Side-chain swaps in a nanobody modelled against Arabidopsis ATG8h

The starting design is a 125-residue nanobody (VHH) that lays its CDR3 loop along a strand of autophagy-related protein 8h (ATG8h) from Arabidopsis thaliana. All structures and binding effects described here are computed, and none is an experimental measurement.

Target sequence: MGIVVKSFKDQFSSDERLKESNNIIAKYPDRIPVIIEKYSNADLPDMEKNKYLVPRDMTVGHFIHMLSKRMQLDPSKALFVFVHNTLPQTASRMDSLYNTFKEEDGFLYMCYSTEKTFG

Starting design: EVQLVESGGGVVQPGGSLRLSCAASGFTISDYSMYWYRQAAGIERELIAYILSRGKIKYVDSVKGRFTISRDNSENTMYLQMNSLRAEDTGLYYCARSGPEIIPFDEANGAFFHWGQGTLVTVSS

Numbering runs sequentially along each chain and follows no antibody scheme. In CDR3, the backbones of I103 and F105 hydrogen-bond to those of target L53 and K51. Binder I102 nestles among target residues that include Y52, V54, F63 and M66, while F105 fills a neighboring site by target I24, P33, L53 and F107. Binder D106 and E107 form salt bridges with target K49, and E107 also reaches target R70. CDR1, CDR2 and framework residue L47 together cover loop residues P29, D30 and D57 of the target. Each mutant is built on and compared with the template, meaning the best design so far.

The mutant R54S+E101V+I103V shows no clear predicted change, and the starting design remains the template. Serine at binder position 54 gives up the arginine's contacts with target D57 and the like-charged R93. The valines keep the backbone hydrogen bonds to target R31 and L53, which need no particular side chain, and V101 still lies against target M66.

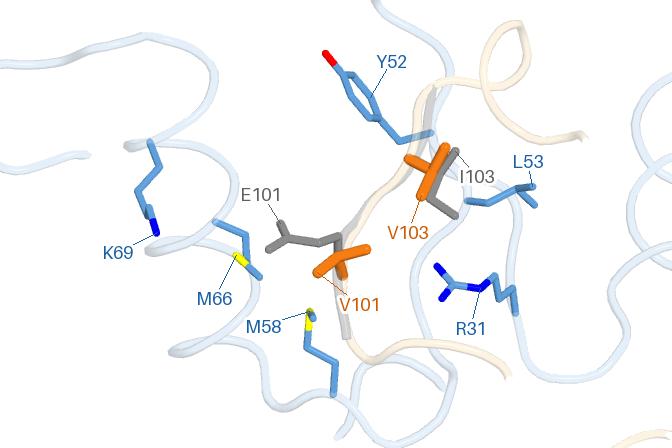
E101V and I103V near target R31, L53 and M66, with old side chains in gray, new ones in orange and target residues in blue. Here and below, any dashes link polar atoms that lie close in one sampled model; the text goes by what most predictions agree on, which may be fewer bonds.

For I103V+D106E, the predicted effect is about neutral, and neither swap is kept. Binder V103 preserves the backbone pairing with target L53. The longer acid at 106 still touches target K49, but both it and binder E107 lose their salt bridges to that lysine. A new bridge from binder E101 to target K69 may compensate.

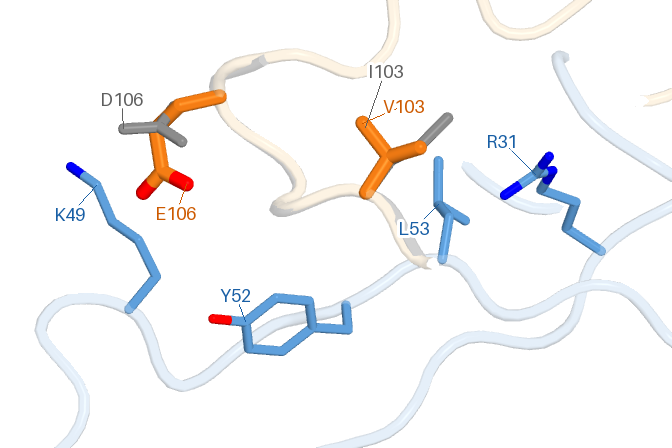
I103V and D106E with target R31, K49, Y52 and L53.

I103A is probably a poorer predicted binder and is set aside. The backbone bond to target L53 survives, and the binder even adds contacts with target K27, Y28 and L53 elsewhere, so the contacts do not explain the result. One possibility is that branched isoleucine and valine support an extended backbone better than alanine does.

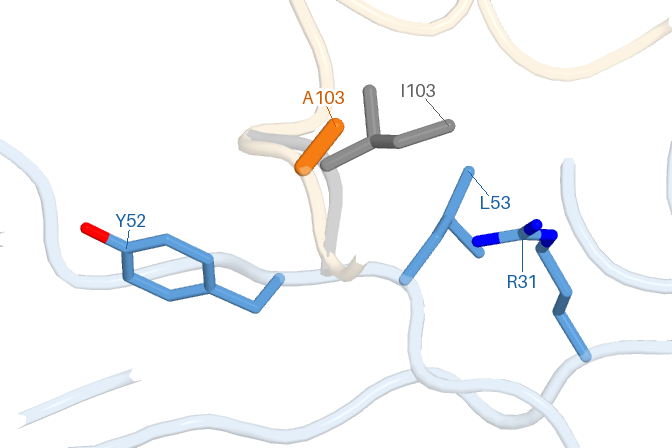
I103A beside target R31, Y52 and L53.

L52H, in CDR2, is disfavored by the calculation. The leucine rests against target D30, whereas the histidine lies against target D57. Binder S53 loses a hydrogen bond to that aspartate and binder R54 leaves target R93, which suggests that the ring unsettles the neighboring part of the loop.

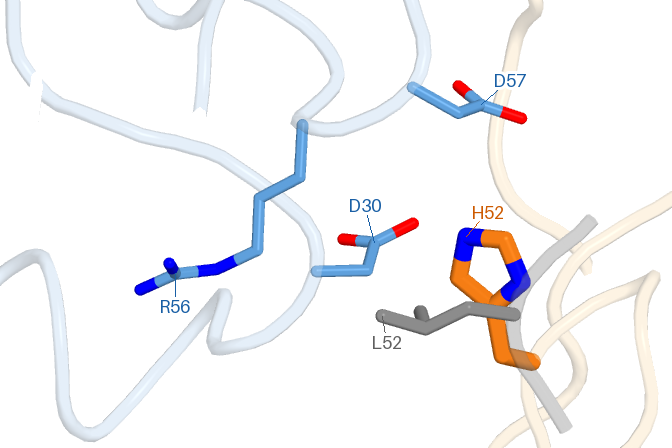
L52H with target D30, R56 and D57.

I103Y+D106E+A108Y gives a large predicted loss. In the template these positions meet target L53, K49 and Y28, respectively, but the mutant cannot be placed reliably on the target, so its contacts are unknown. Because D106E is tolerated alongside I103V, crowding by one or both tyrosines is the likelier cause.

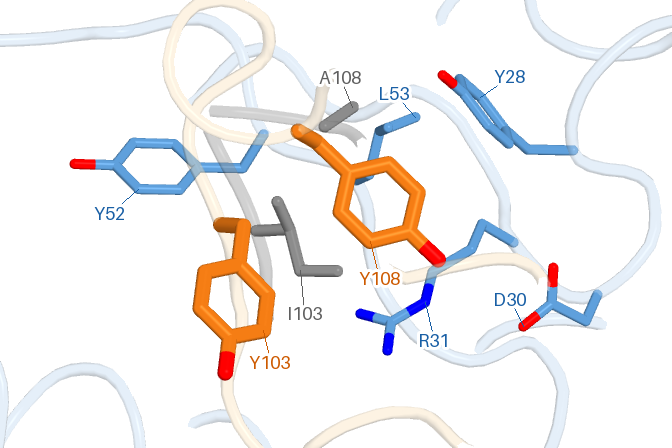
A108Y and I103Y, drawn with target Y28, R31, Y52 and L53.

The predicted effect of S98H+D106Y is negative. Binder H98 keeps the serine's hydrogen bonds to target D30 and R31 and also presses against target Y28 and R31. Binder Y106 stays beside target K49 but has no charge to pair with it. The bridge from binder E107 to that lysine also goes, as do some CDR2 contacts with target D57 and R93. Either swap could be responsible.

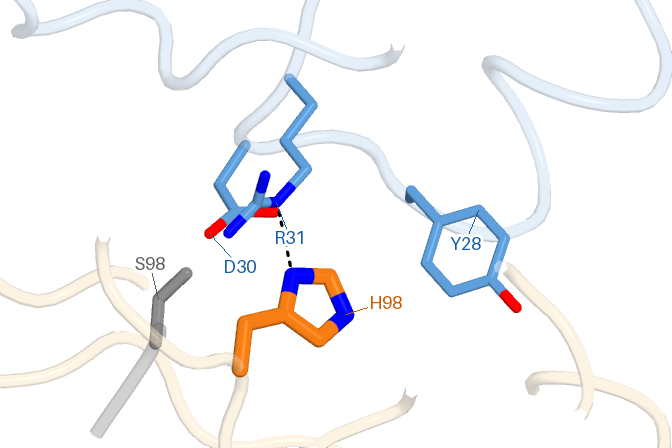
S98H among target Y28, D30 and R31.

L52D+S53R+E107Y leaves predicted binding about level, so the template is unchanged. Binder R53 replaces the serine's hydrogen bonds to target D57 with a salt bridge, while D52 gives up the leucine's contact with target D30 and puts a negative charge near target D57. Binder Y107 loses the bridges to target K49 and R70. Favorable and unfavorable changes may be cancelling.

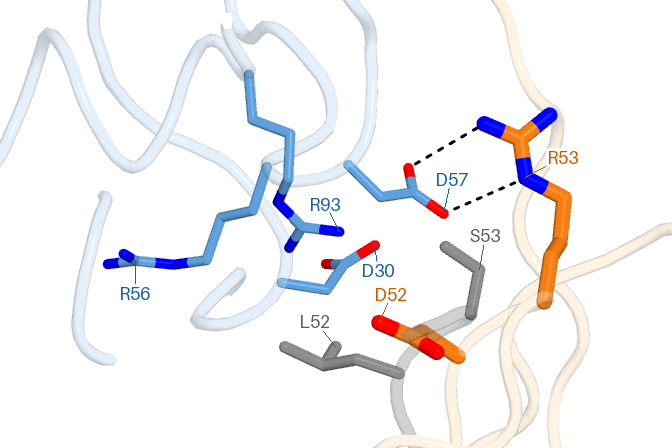
L52D and S53R with target D30, R56, D57 and R93.

S33A+R54S+G99T yields a slight predicted gain and becomes the template. Binder position 33 only grazes the target before and after, and T99 keeps the glycine's backbone bond to target R31. Serine at 54 removes a positive charge from beside target R93 but gives up contact with target D57, which binder L52 now touches. Threonine may also stiffen CDR3, although this mutant cannot separate the three effects.

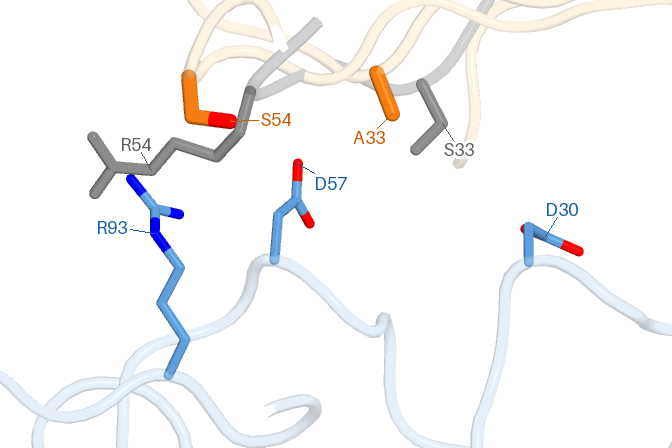
R54S and S33A near target D30, D57 and R93.

D106R+F113R is a better predicted binder, and both swaps are carried forward. Neither arginine holds a steady contact, so the salt bridge from binder D106 to target K49 and the contact of F113 with target D30 both disappear. Meanwhile, binder A111 settles against target Y28 and R31. The benefit may therefore be indirect, arising from the way CDR3 sits.

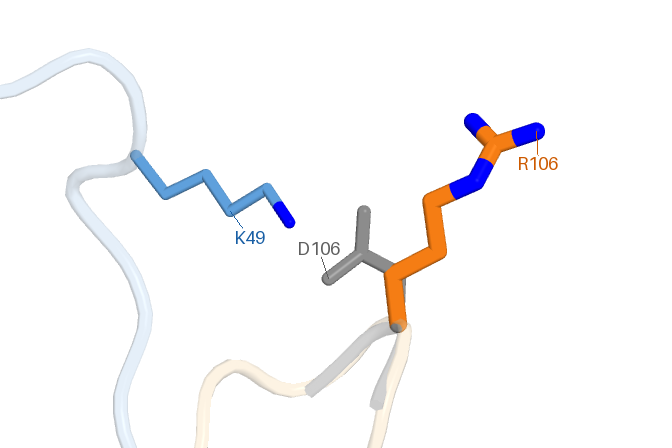
D106R and target K49.

S54R+I103V+F112L is favored by the calculation and takes over as the template. The restored binder R54 forms salt bridges with target D57 and D95, despite lying near target R93 again. Binder V103 keeps the backbone pairing with target L53, L112 touches target Y28 as the phenylalanine did, and Y37 gains a hydrogen bond to the backbone of target K27. The new bridges are a plausible contributor, but earlier mutants containing R54S show no predicted loss, so arginine's value may depend on its surroundings.

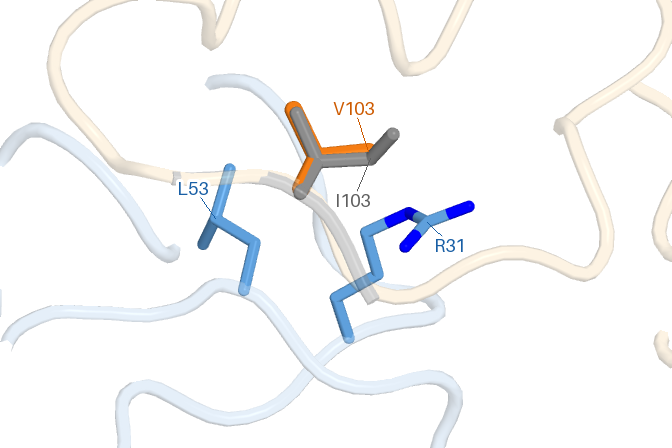
I103V with target R31 and L53.

E107D+N109R+A111H produces a predicted loss. The shorter acid at binder position 107 no longer reaches target K49. Binder R109 bonds to target Y28 through its backbone, and H111 keeps the alanine's contacts with target Y28 and R31 while adding a hydrogen bond to target D30. Elsewhere, the backbone bond from binder A108 to target Y28 and the bridge from R54 to target D57 are lost, perhaps because the larger side chains shift the fit.

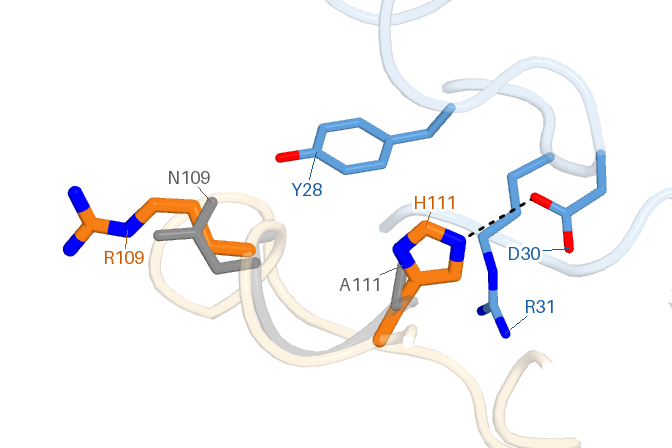
A111H and N109R beside target Y28, D30 and R31.

For Y32G, in CDR1, the predicted effect is positive, and the swap joins the template. Neither tyrosine nor glycine has a lasting contact with the target. Binder S53 trades a hydrogen bond to target D57 for simple contact, R54 loses its bridge to the same residue, and Y37 loses its bond to target K27. These changes do not account for the gain, which might instead reflect the backbone freedom that glycine gives CDR1.

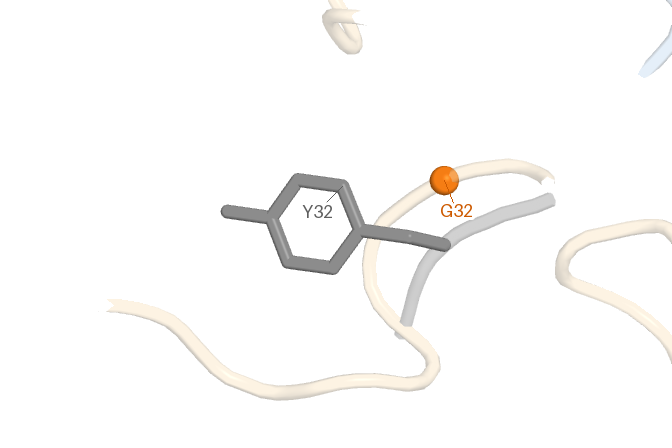
Y32G, with no target residue close enough to be drawn.

N109Y makes little difference to predicted binding and is not adopted. The asparagine only brushes target Y28 in this template, and the tyrosine bonds to it through the backbone, so the new ring appears to add little. Binder L52 gains contact with target D57, while P104 loses contact with target R70.

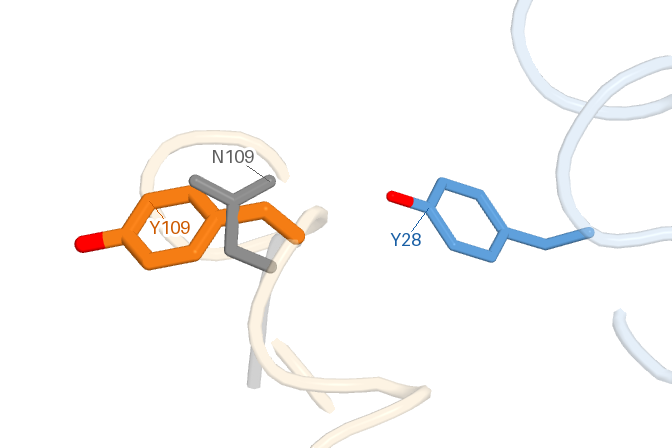
N109Y next to target Y28.

A33S+T99G, which returns both positions to their starting residues, is a poorer predicted binder. Binder S33 adds a hydrogen bond to target D30 and G99 retains the backbone bond to target R31, but L112 comes away from target Y28. Together with the earlier gain from S33A+R54S+G99T, this suggests that A33, T99 or both are useful, possibly in shaping the loops.

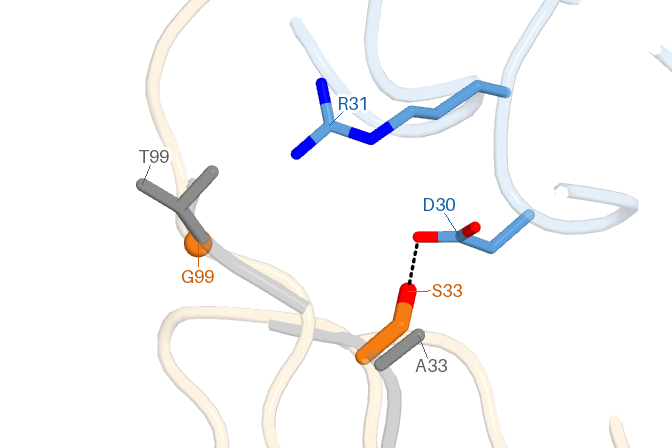
T99G and A33S with target D30 and R31.

The calculation disfavors S53H. The histidine still touches target D57 but lacks the serine's backbone bond to it. Binder R54 also loses its hold on that aspartate, and L47 parts from target P29. Since a mutant containing S53R is about neutral, size alone seems an unlikely cause, and a rigid, mostly uncharged ring may simply suit this site less well.

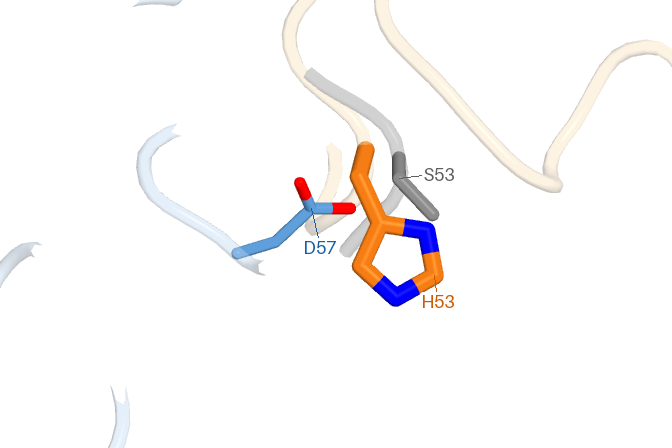
S53H beside target D57.

Y50V+R54E results in a predicted loss. Binder V50 still meets target P29, as the tyrosine did, although L47 no longer does. Binder E54 keeps none of the arginine's contacts with target D57 and R93, and hydrogen bonds from S53 to target D57 and from Y35 to the backbone of target D30 are lost. Repulsion between the glutamate and target D57 is plausible, but the smaller residue at 50 may share the blame.

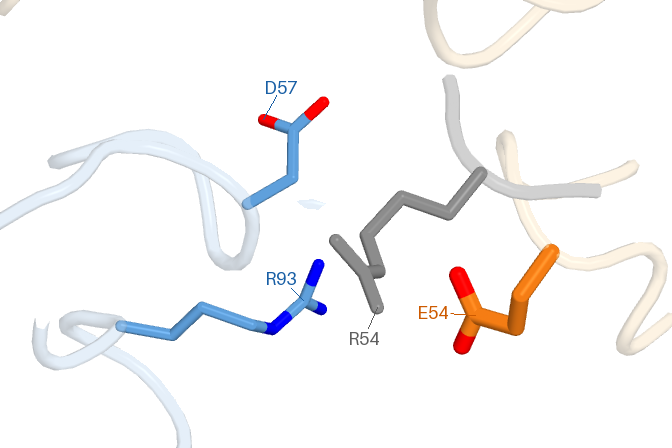
R54E with target D57 and R93.

The best design overall is the template established by Y32G, which differs from the start by Y32G+S33A+G99T+I103V+D106R+F112L+F113R. It is a far better predicted binder than the starting design, and its interface is modelled with confidence.

Final design: EVQLVESGGGVVQPGGSLRLSCAASGFTISDGAMYWYRQAAGIERELIAYILSRGKIKYVDSVKGRFTISRDNSENTMYLQMNSLRAEDTGLYYCARSTPEIVPFREANGALRHWGQGTLVTVSS

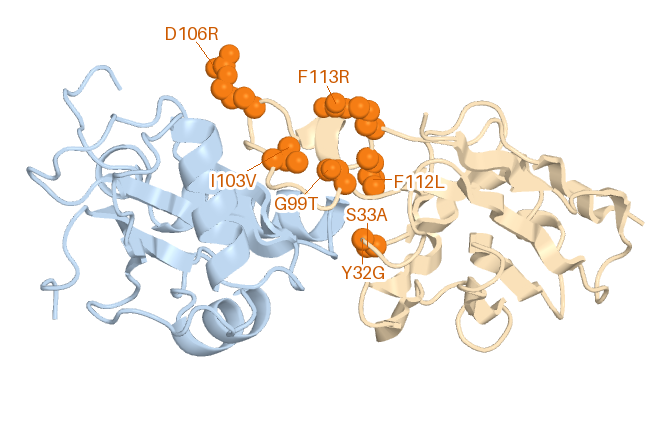
The whole final complex, with the target in pale blue, the binder in pale orange and the side chains that differ from the start as orange spheres.

Against this target, the predictions favor a CDR3 that pairs its backbone with target K51 and L53 and sets hydrophobic I102 and F105 into the adjoining sites, with P104 against target Y52. Those three binder residues are never swapped, so their importance is inferred from their contacts. Binder position 103 suits valine or isoleucine, and probably not alanine. Around target Y28, D30 and R31, the favored binder has small S98, A108 and A111 together with T99 and L112. Mutants that include a ring at 98, 103, 108 or 111 are all disfavored, though none tests that swap alone. Binder E107 supplies a salt bridge to target K49, whereas the acid at 106 is dispensable, and arginines at 106 and 113 are favored as a pair.

Outside CDR3, the predictions favor G32 and, in combination with T99, A33. Binder Y35, L47, Y50 and L52 cover target P29 and D30 with aromatic and aliphatic side chains, while S53 and R54 offer backbone hydrogen bonds to target D57. The changes to avoid in this part of the binder are histidine at 52 or 53 and the combination Y50V+R54E.